# Tuning a nanobody against a DUF302 protein

The target is a DUF302 domain-containing protein from Methylovirgula sp. 4M-Z18, possibly just one domain of it.

Target sequence: MTREIAMPFDGVIDAVSDALATKGFEIIASIDVQALMKNRVGAVIKPHTVLFACNPHLVWRALQIEGKVGPLLPINVIVREKQGEYIEIAIADPVSNECDIDDIRLRNVATGVRRLLEEVLNQLCPEETPHT

Starting nanobody: QVQLVESGGGSVQAGGSLRLSCAASGSISIFDSMGWYRQAPGKQRELVAAIKSTGRTNYADFVKGRFTISRDNAKNTVYLQMNSLKPEDTAVYYCKATESYGPYIKIFEYYWGQGTQVTVSS

A model of the two together, with the target as the first chain:
């Protein structure tokens, strides 16, 4: 699930974090990939951050069903600068990442998480309203 | 060890005001974020407002300008001014603080207060 936005990179990190919070997600960890590449291999890349998020309430529901979190912890949110000042926001789809969702209750939790993440993306980058 | 202590809760009539305070102790650094969540009986805990160390604020849609969050970094204290209170605002209000560790690989820790009751009578 991917969107592009024209604003400063640090402003996008703040906006993504705020939008996630309004939907019950917490950021539990992050990696500054730009700094990591410079430090570990001496490579110079454009700004690139991975945010590791979860919705603790929905993770708890998943644990009650199967006793493991699967693709709901963490939810990977990638924020990276592309060409110019365009920033890409990419969020892992928890339904696509669950190869064998046999339990309807777990599939419903994962679908609910996906819906909330779509709302986050739409809050950050609203789709153009079609003319009817 | 980080401890958060809320104060300022109580009972008011609809249209009234309350000011919540939350003082933090036991942290060596300024929290990345401080804020307020609420939980009504039988409902999930939900964000009310948050404020970053930079002063950037985030409000839930239901606040609609009625509440104002602020912080005093020198006192490690966060405040919530609640105006035009409605019966729907009746809940336990929890203080939350966020602390991070590491320069480019960061881990985030979340701390919660014990909660303070807010009751709004019609």

The site includes a target helix carrying the acids D14 and D18, a strand from E26 to D32, and a following helix with A35, L36, N39 and R40. The nanobody's CDR2 loop faces the acidic helix, while CDR3 pairs with the strand and reaches the helix beyond. In the binder's framework, L47 rests on target A21 and T22, and Q44 meets target H57.

All structures and binding effects here are predicted by computation, and none has been measured. Numbering runs sequentially along each chain, without an antibody scheme.

## Round 1

The binder changes are R to Q at position 56, Y to D at position 104 and Y to G at position 110. R56 forms a salt bridge with target D18, Y104 lies against target A35, L36 and N39, and Y110 rests on target E26.

Predicted affinity is far lower, so the starting nanobody remains the working design. No reliable binding arrangement emerges. Removing a salt bridge and both rings together probably costs too much.

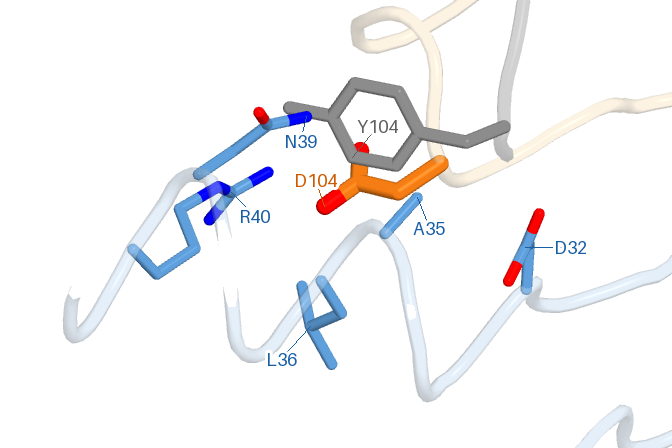
Y to D at position 104 near target D32, A35, L36, N39 and R40, with the old side chain gray, the new one orange and target residues blue. Only one of the repeated predictions is pictured each time, with dashes for its possible hydrogen bonds; the discussion ignores those that don't recur across predictions.

## Round 2

This round changes K to R at position 52, S to A at position 100 and F to Y at position 108. K52 pairs with target D14, S100 has no steady contact, and F108 covers target I27, I28 and A29.

The variant ranks higher and becomes the working design. R52 bridges to both D14 and D18, while Y108 keeps the ring's packing and adds a hydrogen bond to target S30. A100 makes no lasting contact. Arginine's broad charged group and tyrosine's hydroxyl are both plausible contributors.

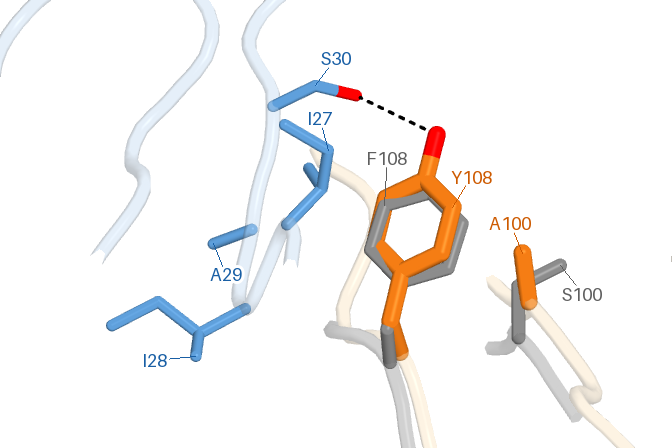
F to Y at position 108 and S to A at position 100, with target I27 through S30.

## Round 3

Next come R to Y at position 52, T to Y at position 57 and K to F at position 106. R52 engages target D14 and D18, T57 grazes D18, and the backbone of K106 bonds to that of target S30.

This combination comes out far behind in the prediction and cannot be placed confidently. Trading positive charge for bulky rings probably suits this acidic site poorly.

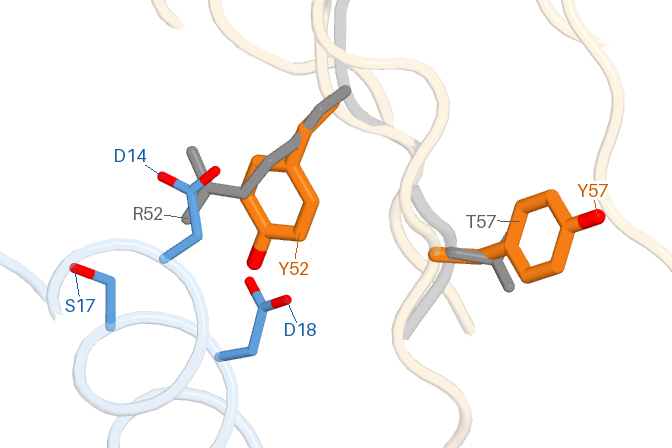
R to Y at position 52 and T to Y at position 57, overlaid on the earlier pose beside target D14, S17 and D18.

## Round 4

The changes are N to S at position 58 and Y to W at position 59. N58 sits against target D18 and hydrogen-bonds to its backbone, while Y59 has no steady partner.

The pair ranks lower. S58 still touches D18 but loses the hydrogen bond, perhaps because serine is too short. W59 only brushes target T22.

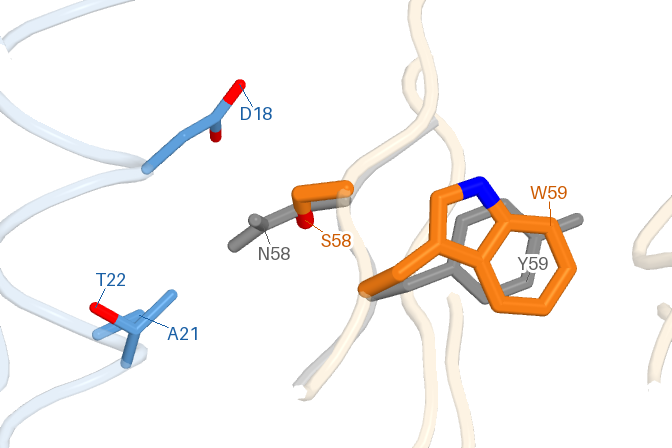
N to S at position 58 and Y to W at position 59, near target D18, A21 and T22.

## Round 5

Here the binder takes N to K at position 58 and Y to K at position 110. N58 bonds to the backbone of target D18. Y110 lies on target E26 and I27 and bonds to the I27 backbone.

Predicted affinity is much lower, and the model finds no convincing complex. Nearby acids apparently do not guarantee that lysine can replace a well-placed hydrogen bond.

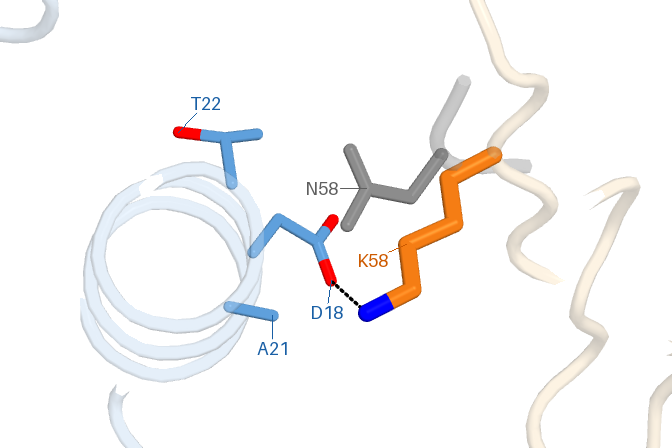
N to K at position 58, near target D18, A21 and T22.

## Round 6

This round tries I to S at position 30 and Y to N at position 110. Binder I30, in CDR1, has no steady target contact, and Y110 covers target E26 and I27.

The variant comes out ahead in the prediction, and both changes are carried forward. N110 gives up the ring's packing and hydrogen-bonds to E26, while binder S30 stays out of the interface. A small amide may suit that carboxylate better than a ring, though its effect is not isolated.

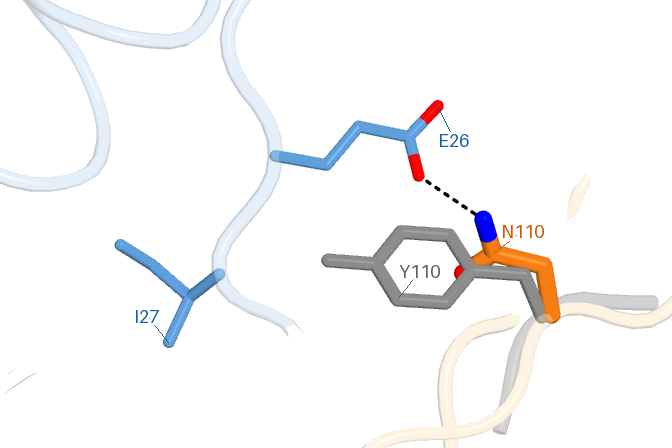
Y to N at position 110, beside target E26 and I27.

## Round 7

The changes are Y to W at position 59, Y to F at position 104 and N to G at position 110. Y59 grazes target T22, Y104 hydrogen-bonds to target N39, and N110 to target E26.

The result ranks below the working design. W59 still grazes T22, F104 keeps the helix packing without the N39 bond, and G110 loses contact. Binder K96 regains a salt bridge to E26, which apparently does not offset the lost hydrogen bonds.

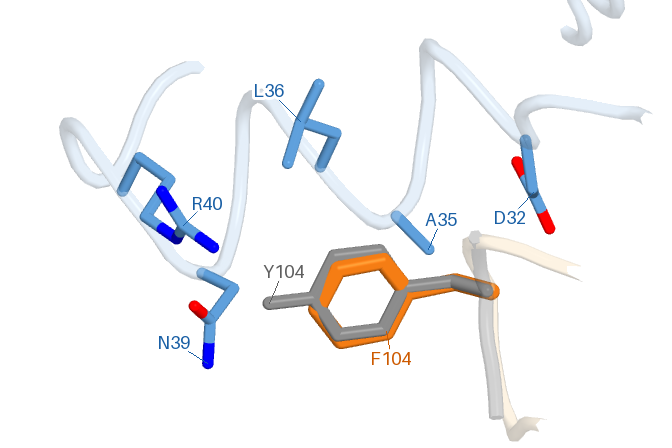
Y to F at position 104, with target D32, A35, L36, N39 and R40.

## Round 8

Two starting residues return: R to K at position 52 and Y to F at position 108. R52 spans target D14 and D18, and Y108 hydrogen-bonds to target S30.

Predicted affinity is lower. K52 hardly reaches D14, and F108 packs as before without the S30 bond. This supports the reading of round 2 but does not separate the two positions.

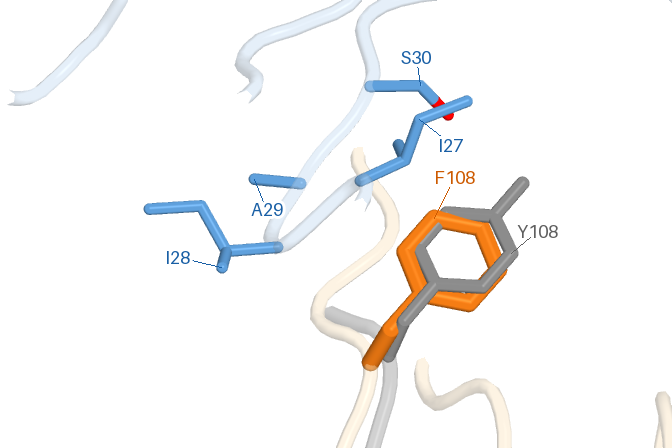
Y to F at position 108, along target I27 through S30.

## Round 9

The same sites now take R to L at position 52 and Y to E at position 108. The arginine pairs with the target's helix acids, and the tyrosine covers its strand.

The variant ranks far lower, with no dependable pose. Leucine cannot form salt bridges, and glutamate probably fits poorly on the nonpolar target residues I27, I28 and A29.

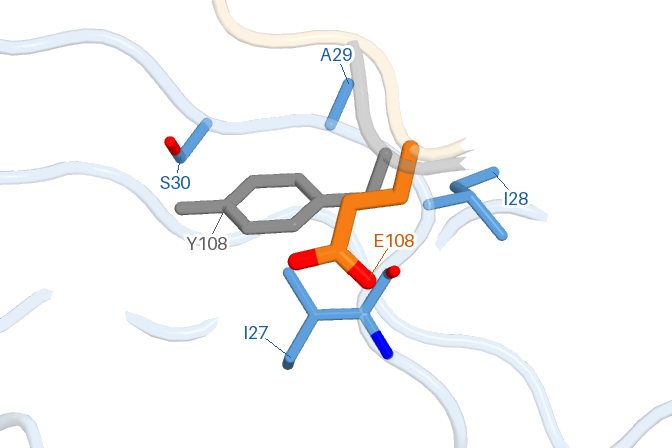
Y to E at position 108, along target I27 through S30.

## Round 10

This round combines R to L at position 52, Y to R at position 59 and Y to R at position 108. The old residues meet target D14 and D18, the edge of T22, and the strand, respectively.

The design falls far behind in the prediction, and its placement is uncertain. Arginines added elsewhere seem unable to compensate, suggesting that where a charge sits matters.

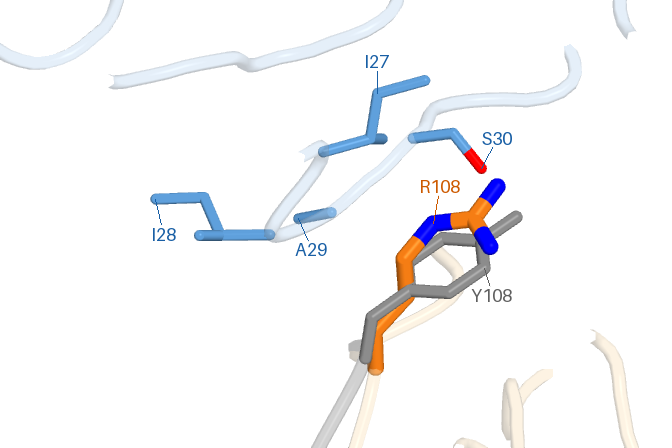
Y to R at position 108, beside target I27 through S30.

## Round 11

Next are K to M at position 106 and Y to V at position 108. Their backbones pair with target S30 and I28, respectively, and the Y108 ring covers the strand.

Predicted affinity is far lower, with no trustworthy structure to inspect. Backbone bonds remain chemically possible, so the lost ring, the lost charge or both may be responsible.

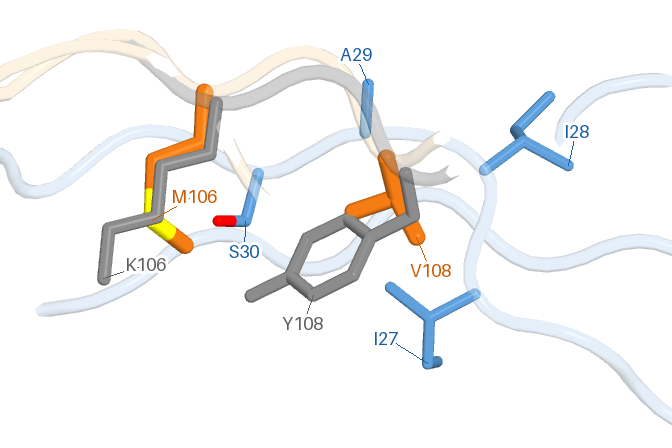
Y to V at position 108 and K to M at position 106, with target I27 through S30.

## Round 12

The changes are E to K at position 99 and P to G at position 103. Neither CDR3 residue touches the target steadily.

The variant ranks higher and becomes the working design. The new residues also lack steady contacts, but binder Y104 gains a hydrogen bond to target R40, and Y108 now packs against target S30. Glycine may let the loop settle differently, and lysine may complement the site's negative charge. The contacts do not establish the cause.

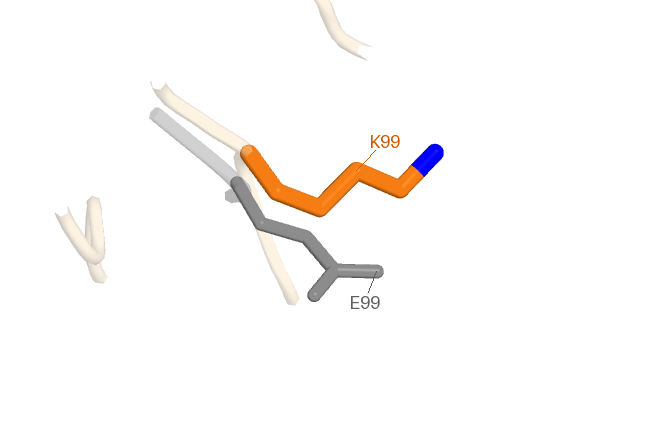
E to K at position 99, with no target residue close enough to draw.

## Round 13

The binder takes N to D at position 58 and Y to W at position 104. N58 bonds to the backbone of target D18, and Y104 to target N39 and R40.

This pair comes out far behind in the prediction. D58 loses the backbone bond and puts a negative charge beside D18. W104 still lies on target A35 and L36 but loses N39 and R40. Repulsion and missing hydrogen bonds probably both contribute.

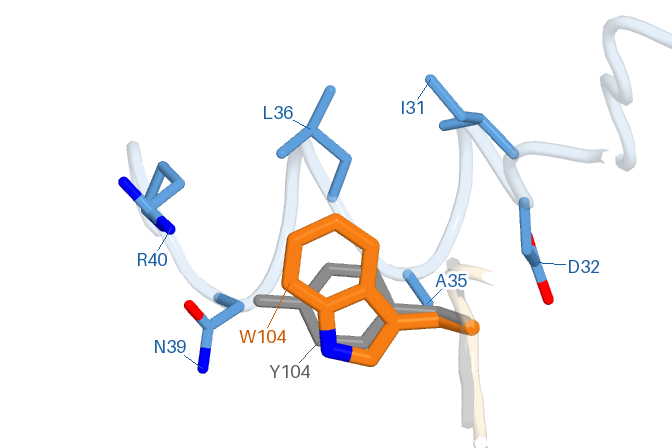
Y to W at position 104, with target I31, D32, A35, L36, N39 and R40.

## Round 14

This round makes R to N at position 52, K to L at position 106 and Y to M at position 108. R52 holds the target's helix acids, while K106 and Y108 run along its strand.

The design ranks much lower and has no well-defined pose. It plausibly weakens the CDR2 and CDR3 footholds at once.

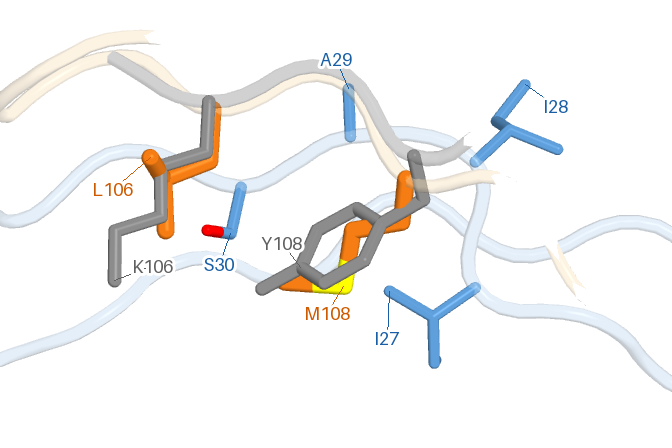
Y to M at position 108 and K to L at position 106, with target I27 through S30.

## Round 15

The changes are R to Y at position 56 and Y to Q at position 104. R56 lies on target D14 and A15 and pairs with D18. Y104 contacts target A35, L36, N39 and R40.

Predicted affinity is far lower. Y56 touches D14 and D18 without a salt bridge. Q104 keeps its backbone bond to target D32 but loses L36 and the N39 and R40 hydrogen bonds. Touching the target seems insufficient without matching its chemistry.

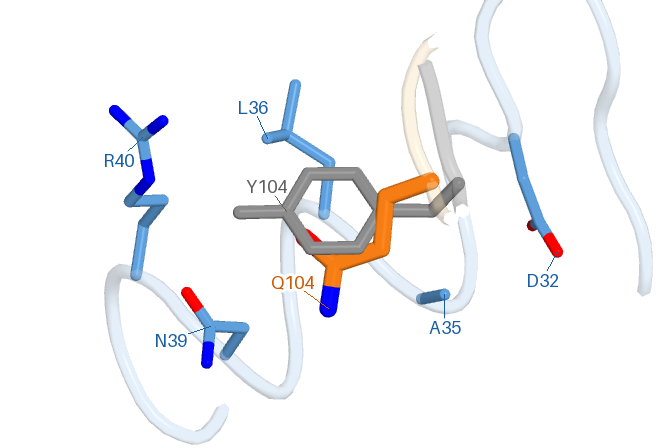
Y to Q at position 104, near target D32, A35, L36, N39 and R40.

## Round 16

Here the changes are R to Q at position 56 and Y to F at position 108. R56 pairs with target D18, and Y108 hydrogen-bonds to target S30.

The variant ranks far lower. Both interactions disappear, Q56 only skims target D14, and the pose shifts. Binder L47 moves from target A21 and T22 to D18, and binder Q44 no longer packs against target H57. The lost interactions may help hold the whole nanobody in position.

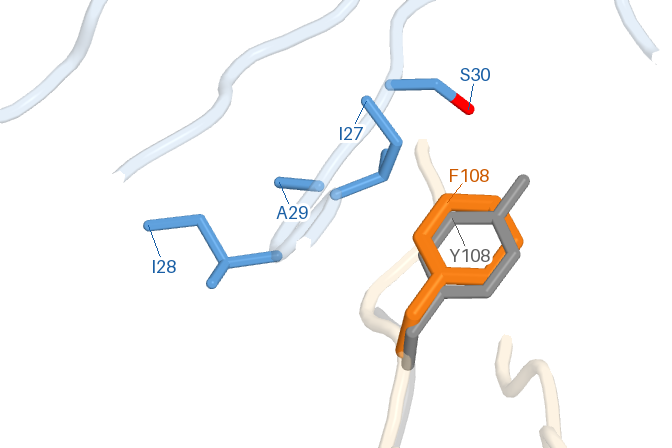
Y to F at position 108, beside target I27 through S30.

## What the target wants

The best design comes from round 12 and ranks far higher than the start. It carries S30, R52, K99, A100, G103, Y108 and N110.

Final nanobody: QVQLVESGGGSVQAGGSLRLSCAASGSISSFDSMGWYRQAPGKQRELVAAIRSTGRTNYADFVKGRFTISRDNAKNTVYLQMNSLKPEDTAVYYCKATKAYGGYIKIYENYWGQGTQVTVSS

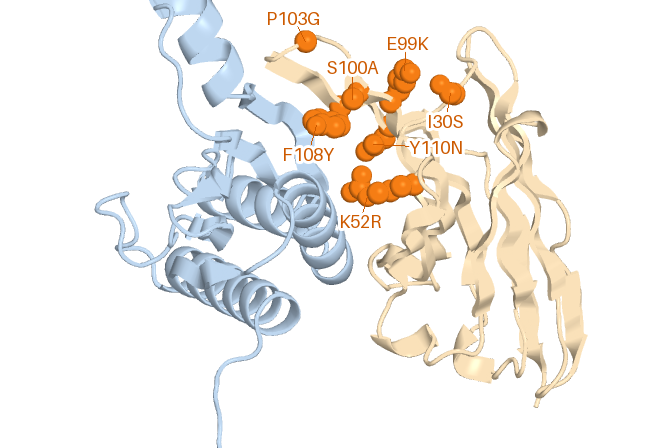
The final complex, with the target pale blue, the binder pale orange and side chains that differ from the start as orange spheres.

In CDR2, the predictions favor arginine at positions 52 and 56 against target D14 and D18, with asparagine at 58 bonding to the D18 backbone. In CDR3, they favor backbone pairing through positions 104, 106 and 108, with tyrosines at 104 and 108 supplying both packing and hydrogen bonds. Asparagine at 110 suits target E26. Binder I105 adds packing on target I31, and framework Q44 and L47 extend the interface.

The predictions disfavor removing either arginine, placing an acid beside target D18, or replacing those tyrosines, even with other aromatic residues. Variants that replace K106 with a hydrophobic residue also fall far behind. Because every round changes several residues, these preferences are inferred from recurring patterns.